Client: The site I care about has a tryptophan on a helix lined with lysines. It belongs to a bacterial DUF3310 domain-containing protein, and my binder is a nanobody.

Target sequence: MLDAINPNHYKSGDMQCIDSIKASMSEEAYRGYLKGSAQKYLWRYEDKHENQSEDLKKAEWFLKKLIEEVNNAGVS

Starting nanobody: QVQLQESGGGLVQPGGSLRLSCAASGSIAGTLFLGWYRQPPGKQREWVATIDEDSDTIYADSVKGRFAISRDNAKNTVYLQMNDLKPEDTAVYYCNAQGMDSNSWGQGTQVTVSS

The two are predicted to dock like this:
């Protein structure tokens, strides 16, 4: 028995679905997924009669994720 | 905030099937992904499958070909059809909804494969 002041303070409840998707594919595939997702929402917002800006916000969200990937890759 | 409620867990023999349901209620605006995770005994929670608003799906390799995620937009419900179940599929299964600024989890439903 040990009071584990352990380095794994990671909480399973903090898991993000987007990070699981990232881990399931190569870096190149993940960048393609983010790009394709952003394109999808940009394409789709014109088909809605309501909440068009919501789809634009979703496109922006995926684009920001892609920027994060490009910035992380630039470090390596 | 999205509220999630799972159902359909239980005890099943190897090779059998179960269908899990997850009802989503509350504000679902901004939701990007619905999905399933599982936590096997003594292990960390692991991703199983994801479905987006257009019903595009992605699966973990360990369940590909055996599990199918689907959704019913009229009922705000996501399903996990689990076929050809194996003892290693034994876990608490959690429904998840990830939005742009939120990440919501259900309470979990136990799936036990074998006797």
């Amino acid at each position: 028995m040990l009071d584990a002041i352990n380095p794994n303070h990671y909480k399973s409840g903090d898991m993000q679905c987007i990070d699981s998707i990232k881990a399931s594919m190569s870096e190149e595939a993940y960048r393609g997924y983010l790009k394709g997702s952003a394109q999808k929402y940009l394409w789709r917002y014109e088909d809605k009669h309501e909440n068009q800006s919501e789809d634009l916000k979703k496109a922006e969200w995926f684009l920001k994720k892609l920027i994060e990937e490009v910035n992380n890759a630039g470090v390596s | 905030q999205v509220q999630l409620q799972e159902s359909g867990g239980g005890l099943v023999q190897p090779g059998g099937s179960l269908r899990l349901s997850c009802a989503a209620s509350g504000s679902i605006a901004g939701t990007l992904f619905l999905g399933w995770y599982r936590q096997p005994p003594g292990k960390q929670r692991e991703w199983v499958a994801t479905i987006d608003e257009d019903s595009d799906t992605i699966y973990a390799d360990s369940v590909k070909g055996r599990f199918a995620i689907s959704r019913d937009n009229a009922k705000n419900t996501v399903y996990l059809q689990m076929n050809d179940l194996k003892p290693e599929d034994t876990a608490v299964y959690y429904c998840n909804a990830q939005g742009m600024d939120s990440n919501s989890w259900g309470q979990g439903t136990q799936v036990t494969v074998s006797s």

Consultant: That is the target's Trp61, numbering each chain sequentially rather than by an antibody scheme. Every structure and outcome we discuss is computed, not measured.

Client: Does the binder mutant Thr31→Ile/Ile58→Leu weaken or strengthen the starting design's grip?

Consultant: It strengthens the predicted grip and becomes the current lead. In CDR2, Leu58 keeps isoleucine's contacts with the target's Ile21 and Tyr33 and adds Met25, a hydrophobic patch that should suit it. In CDR1, Ile31 only grazes the target's Lys58, as threonine does, while binder Ala29 gains a backbone hydrogen bond to that lysine. Either swap could be responsible.

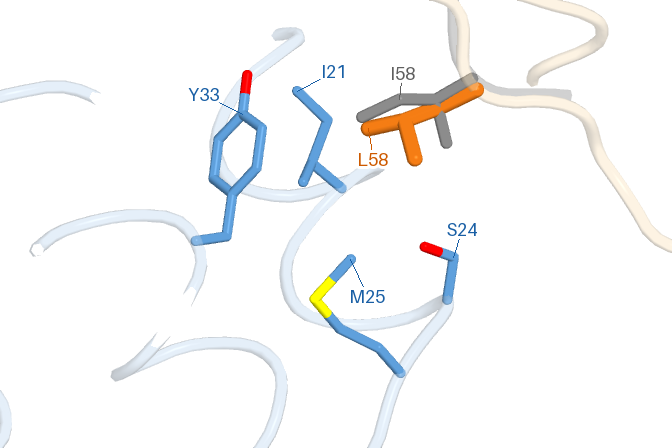
Ile58→Leu beside the target's Ile21, Ser24, Met25 and Tyr33, with the old side chain gray, the new one orange and target residues blue. The close-ups each come from a single predicted structure, whose polar contacts are dashed; some don't hold up in repeat predictions, and the text doesn't count them.

Client: If the current lead carries Ala29→Phe, does it lose grip?

Consultant: No, the modelled grip stays about the same, so the swap is not kept. This CDR1 position trades its backbone bond to the target's Lys58 for a ring resting against Glu54, perhaps an even exchange.

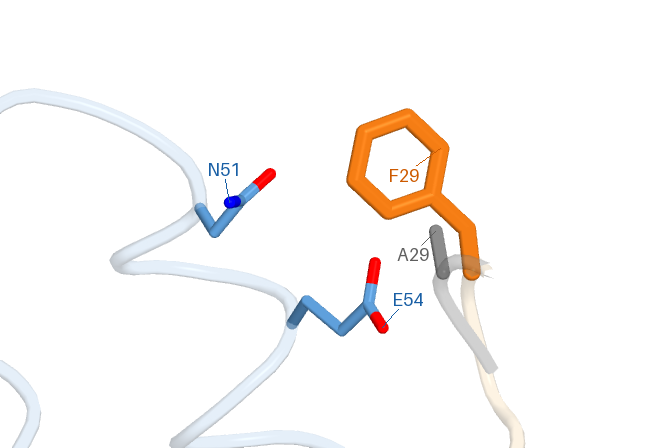
Ala29→Phe with the target's Asn51 and Glu54.

Client: Comment on whether Ala29→Glu/Asn103→Ser favours binding.

Consultant: It strongly disfavours predicted binding. Glu29 keeps the backbone bond and adds a hydrogen bond to the target's Asn51. In CDR3, however, Asn103 bonds to the target's Met15 backbone and lies against Gln16, whereas the shorter serine makes no lasting contact. Binder Gln98 also loses its bond to that glutamine. I suspect the serine, though the swaps come together.

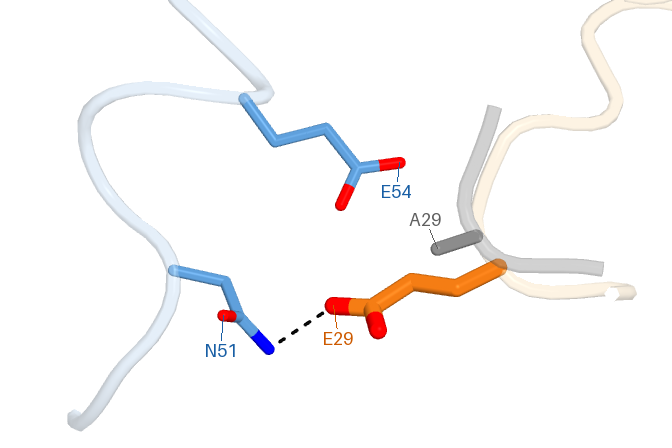
Ala29→Glu with the target's Asn51 and Glu54.

Client: Does Ala29→Ser weaken or strengthen the grip?

Consultant: Neither, the computed grip is essentially unchanged. Serine lacks alanine's backbone bond to the target's Lys58 and merely brushes Glu54, so that bond seems to matter little.

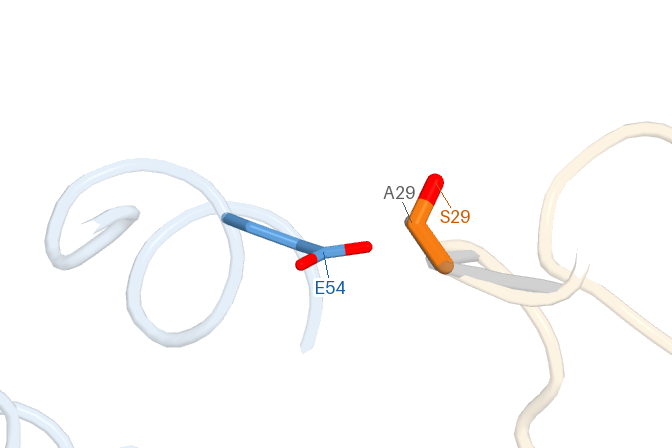
Ala29→Ser near the target's Glu54.

Client: Would Gly30→Asp/Asn96→Gln cost any grip?

Consultant: Yes, the predicted grip loosens. In CDR3, Asn96 hardly meets the target's Cys17, while the longer glutamine bonds to the backbone of Met15 and Cys17. But Asp30, replacing a CDR1 glycine with little contact, brings a negative charge close to the target's Glu54. Repulsion may outweigh the new bonds, and framework Arg45 also loses contact with the target's Met15.

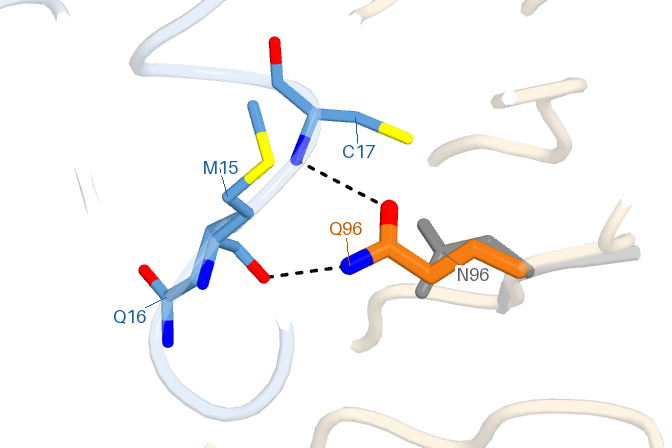
Asn96→Gln with the target's Met15, Gln16 and Cys17.

Client: Does Asp54→Ser/Asp56→Gln favour or disfavour binding?

Consultant: It does neither in the predictions. In CDR2, Asp54 forms salt bridges with the target's Lys40 and Arg44, while serine just hydrogen-bonds to Lys40. Position 56 goes from skimming that lysine to skimming the target's Tyr33. Binder Asp52 exchanges its Lys40 salt bridge for a hydrogen bond to the same tyrosine. These charge pairs look replaceable, perhaps because water competes for them.

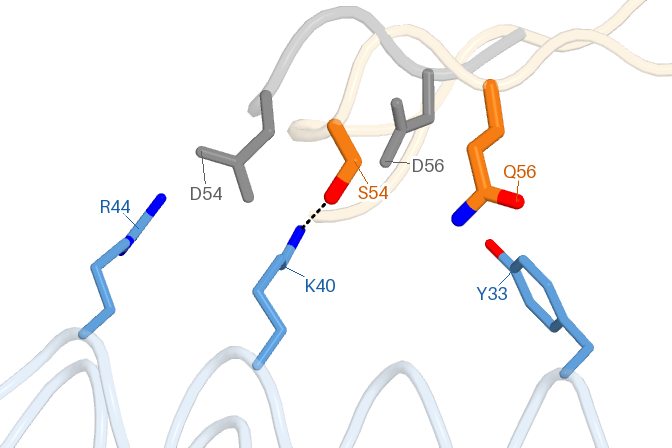
Asp54→Ser/Asp56→Gln with the target's Tyr33, Lys40 and Arg44.

Client: Is the grip weaker or stronger with Asp54→Asn/Leu58→Trp?

Consultant: Stronger, by prediction, and this becomes the current lead. Asn54 gives up the salt bridges but still touches and hydrogen-bonds to the target's Lys40. Trp58 meets the same target residues as leucine, Ile21, Met25 and Tyr33, and its broad ring may cover them more fully. Binder Thr50 also gains contact with the target's Ile21. Neither swap can take sole credit.

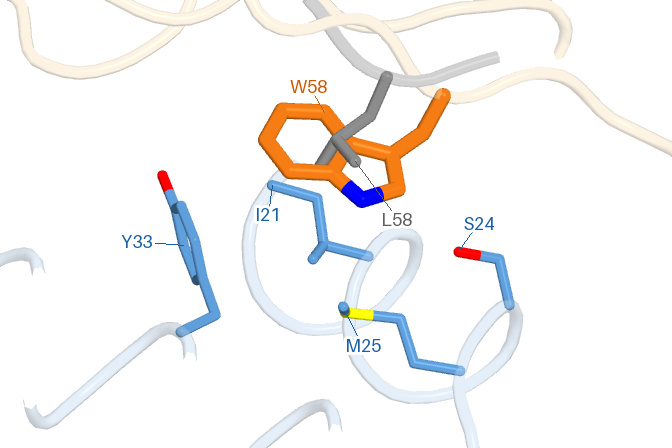
Leu58→Trp with the target's Ile21, Ser24, Met25 and Tyr33.

Client: If this lead takes Ala29→Ser, does it lose grip?

Consultant: No, the expected grip holds level. Serine now keeps the backbone bond to the target's Lys58 and adds a hydrogen bond to Glu54, with no evident benefit. Alanine stays.

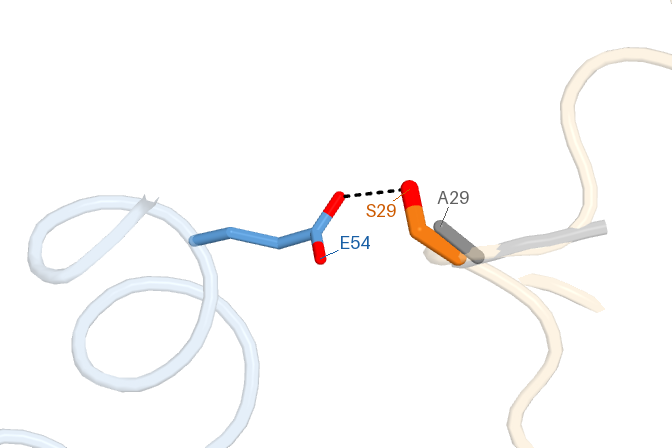
Ala29→Ser beside the target's Glu54.

Client: Comment on what Leu32→Tyr/Met100→Ile does for binding.

Consultant: Predicted binding is far worse. In CDR1, Tyr32 touches the target's Lys58 and Trp61, as leucine does. In CDR3, Met100 lies along the target's Lys57, Lys58 and Trp61 and bonds to the tryptophan through its backbone, but isoleucine retains only Lys57. A short, branched side chain probably cannot follow that surface, although the bulky tyrosine may share the blame.

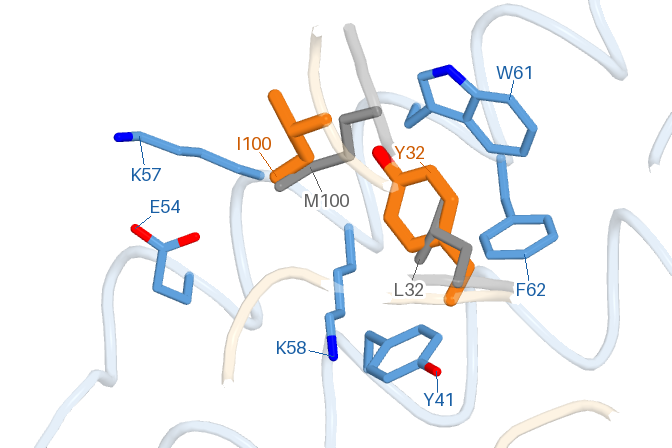
Leu32→Tyr/Met100→Ile with the target's Lys57, Lys58, Trp61 and Phe62.

Client: Does Phe33→Glu weaken or strengthen the grip?

Consultant: It weakens the predicted grip drastically, and the binder can no longer be placed reliably on the target. This CDR1 phenylalanine nestles among the target's Cys17, Ile18, Ile21, Tyr33, Trp61 and Phe62. Glutamate removes the ring and would bury a charge in a largely nonpolar pocket, which likely explains the collapse.

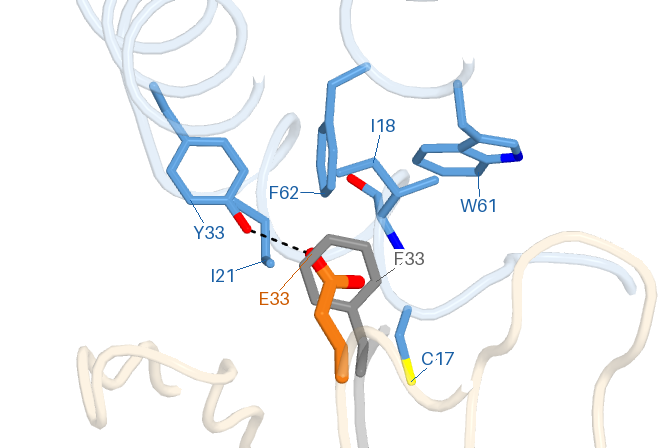
Phe33→Glu with the target's Cys17, Ile18, Ile21, Tyr33, Trp61 and Phe62.

Client: Would the Leu32→Val/Asn103→His mutant lose grip?

Consultant: Yes, its modelled grip loosens. The smaller Val32 keeps the target's Lys58 and picks up Phe62 but leaves Trp61. His103 loses asparagine's bond to the target's Met15 backbone and only brushes Gln16. Either loss could matter, and the second echoes the serine at that position.

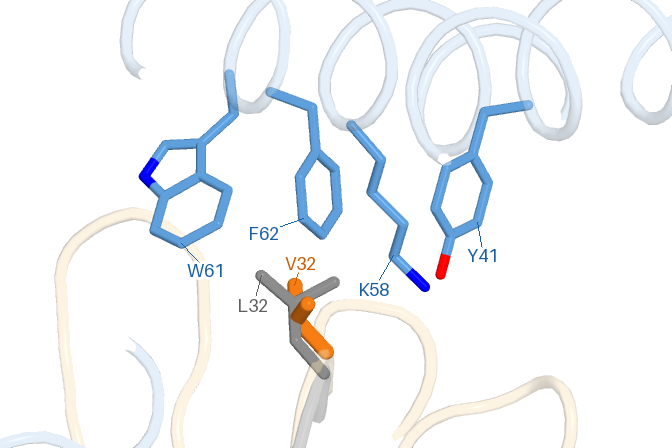
Leu32→Val with the target's Tyr41, Lys58, Trp61 and Phe62.

Client: Does Asn54→Phe favour or disfavour binding?

Consultant: It favours predicted binding and becomes the current lead. Asparagine engages only the target's Lys40. Phenylalanine gives up that hydrogen bond but spreads across Lys40, Tyr41 and Arg44. Lysine and arginine have long carbon stems and can pair their charges with an aromatic face, which plausibly explains why a ring suits this basic patch. Binder Asp56 also gains a salt bridge to the target's Lys40.

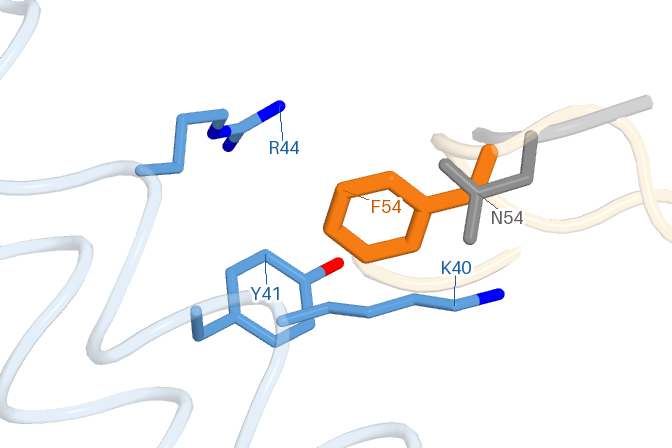
Asn54→Phe with the target's Lys40, Tyr41 and Arg44.

Client: Does Ala29→Glu alone weaken or strengthen this lead's grip?

Consultant: Neither, the computed grip is about the same, so it is not adopted. Glutamate again keeps the backbone bond to the target's Lys58 and reaches Asn51. That points further toward Asn103→Ser as the cause of the earlier drop, although the lead has changed since.

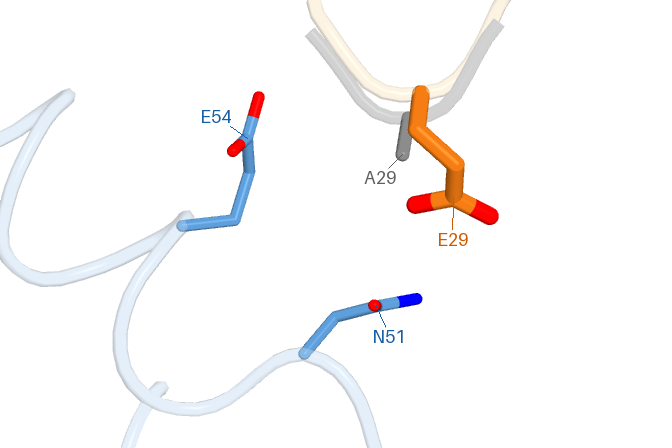
Ala29→Glu beside the target's Asn51 and Glu54.

Client: With Thr50→Trp/Met100→Tyr, is grip lost?

Consultant: Yes, it is predicted to slacken. Tyr100 covers the target's Glu54, Lys57, Lys58 and Trp61 as methionine does here, trading the backbone bond to Trp61 for a hydrogen bond to Glu54. In CDR2, Trp50 keeps threonine's contact with the target's Cys17 but loses Ile21, and binder Gln98 lets go of the target's Ile18. Tryptophan may crowd this spot, but the tyrosine could also contribute.

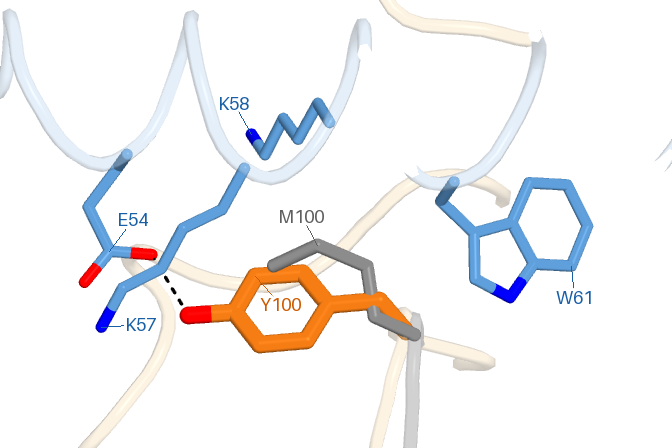
Met100→Tyr with the target's Glu54, Lys57, Lys58 and Trp61.

Client: Comment on whether Ala29→Leu/Asp52→Ser favours binding.

Consultant: It makes no real difference to predicted binding, so the lead stands. Leu29 preserves the backbone bond to the target's Lys58. Ser52 loses aspartate's hydrogen bond to the target's Tyr33 and scarcely reaches it, suggesting that bond is dispensable.

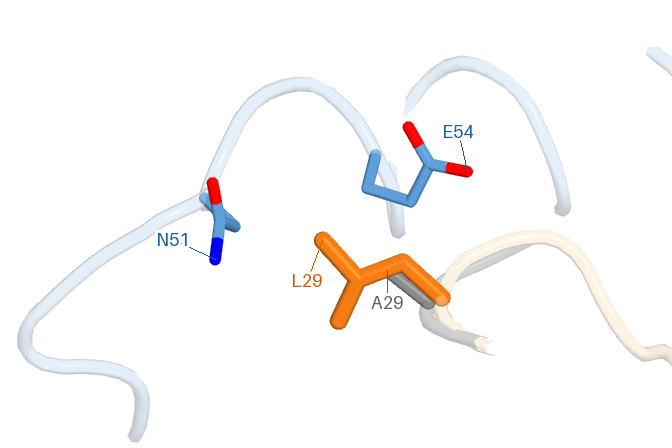
Ala29→Leu with the target's Asn51 and Glu54.

Client: Does Ala29→Leu/Glu53→Val weaken or strengthen the grip?

Consultant: It weakens the modelled grip. Leu29 keeps its backbone bond and adds contact with the target's Asn51. In CDR2, Glu53 hydrogen-bonds to the target's Tyr41 and forms salt bridges with Arg44 and Lys58, while valine only rests against the tyrosine. Since Leu29 appears harmless in the previous mutant, losing this polar network is the likelier cause.

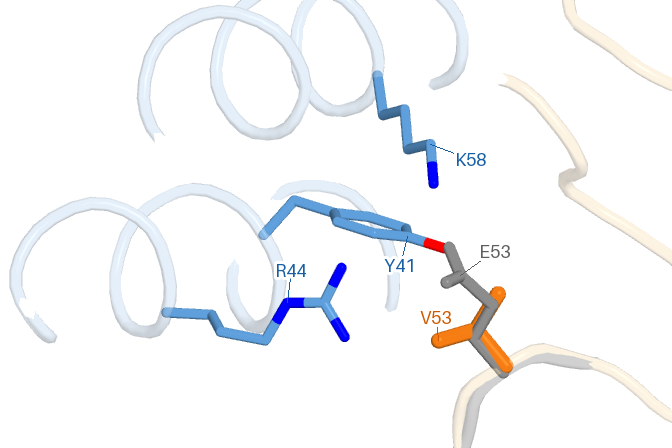
Glu53→Val with the target's Tyr41, Arg44 and Lys58.

Client: Would Asp52→Val lose grip?

Consultant: Yes, the predicted grip loosens greatly. Valine loses the hydrogen bond to the target's Tyr33, but so does serine without apparent harm, so that cannot be the whole explanation. Binder Glu53 also stops lying against the target's Tyr41, and binder Gln98 releases Ile18. A branched, nonpolar side chain may distort CDR2, though the contacts do not settle it.

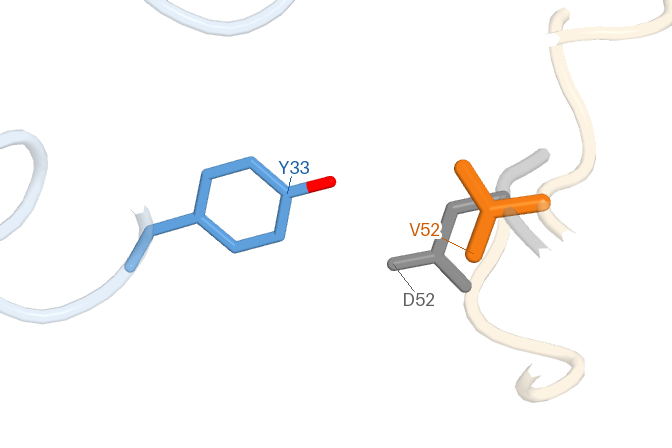
Asp52→Val near the target's Tyr33.

Client: Which design comes out best overall?

Consultant: The current lead, carrying Thr31→Ile/Asp54→Phe/Ile58→Trp relative to the start. Its predicted binding is far better than the original's, with a confidently modelled interface.

Final nanobody: QVQLQESGGGLVQPGGSLRLSCAASGSIAGILFLGWYRQPPGKQREWVATIDEFSDTWYADSVKGRFAISRDNAKNTVYLQMNDLKPEDTAVYYCNAQGMDSNSWGQGTQVTVSS

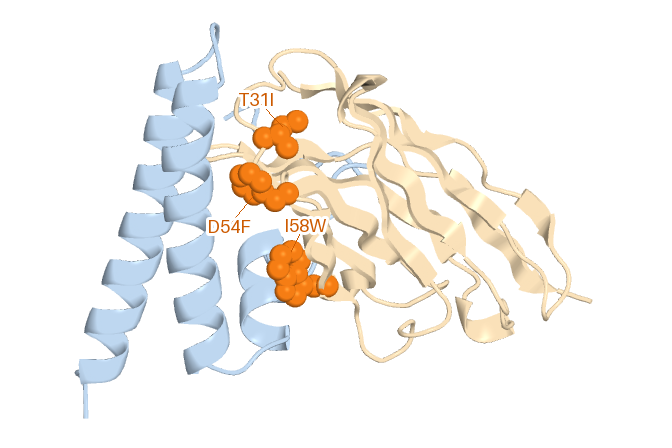
The final complex, with the target pale blue, the binder pale orange and side chains that differ from the start as orange spheres.

Client: What does this target want from a binder?

Consultant: The predictions favour an aromatic core, with binder Phe33 in the pocket around the target's Ile18, Ile21, Trp61 and Phe62. They favour further rings in CDR2: Phe54 across the target's Lys40, Tyr41 and Arg44 and, less certainly, Trp58 against its Ile21 and Tyr33. Binder Leu32 and the long, flexible Met100 appear worth keeping against the target's Trp61, though each changes only in paired swaps.

On the polar side, they favour an acidic residue at binder position 53, a small polar one at 52 and probably asparagine at 103. Position 29 tolerates varied side chains without gain. Avoid a charge at binder position 33 and valine at 52, and be wary of bulk at 50 or an acid at 30, next to the target's Glu54.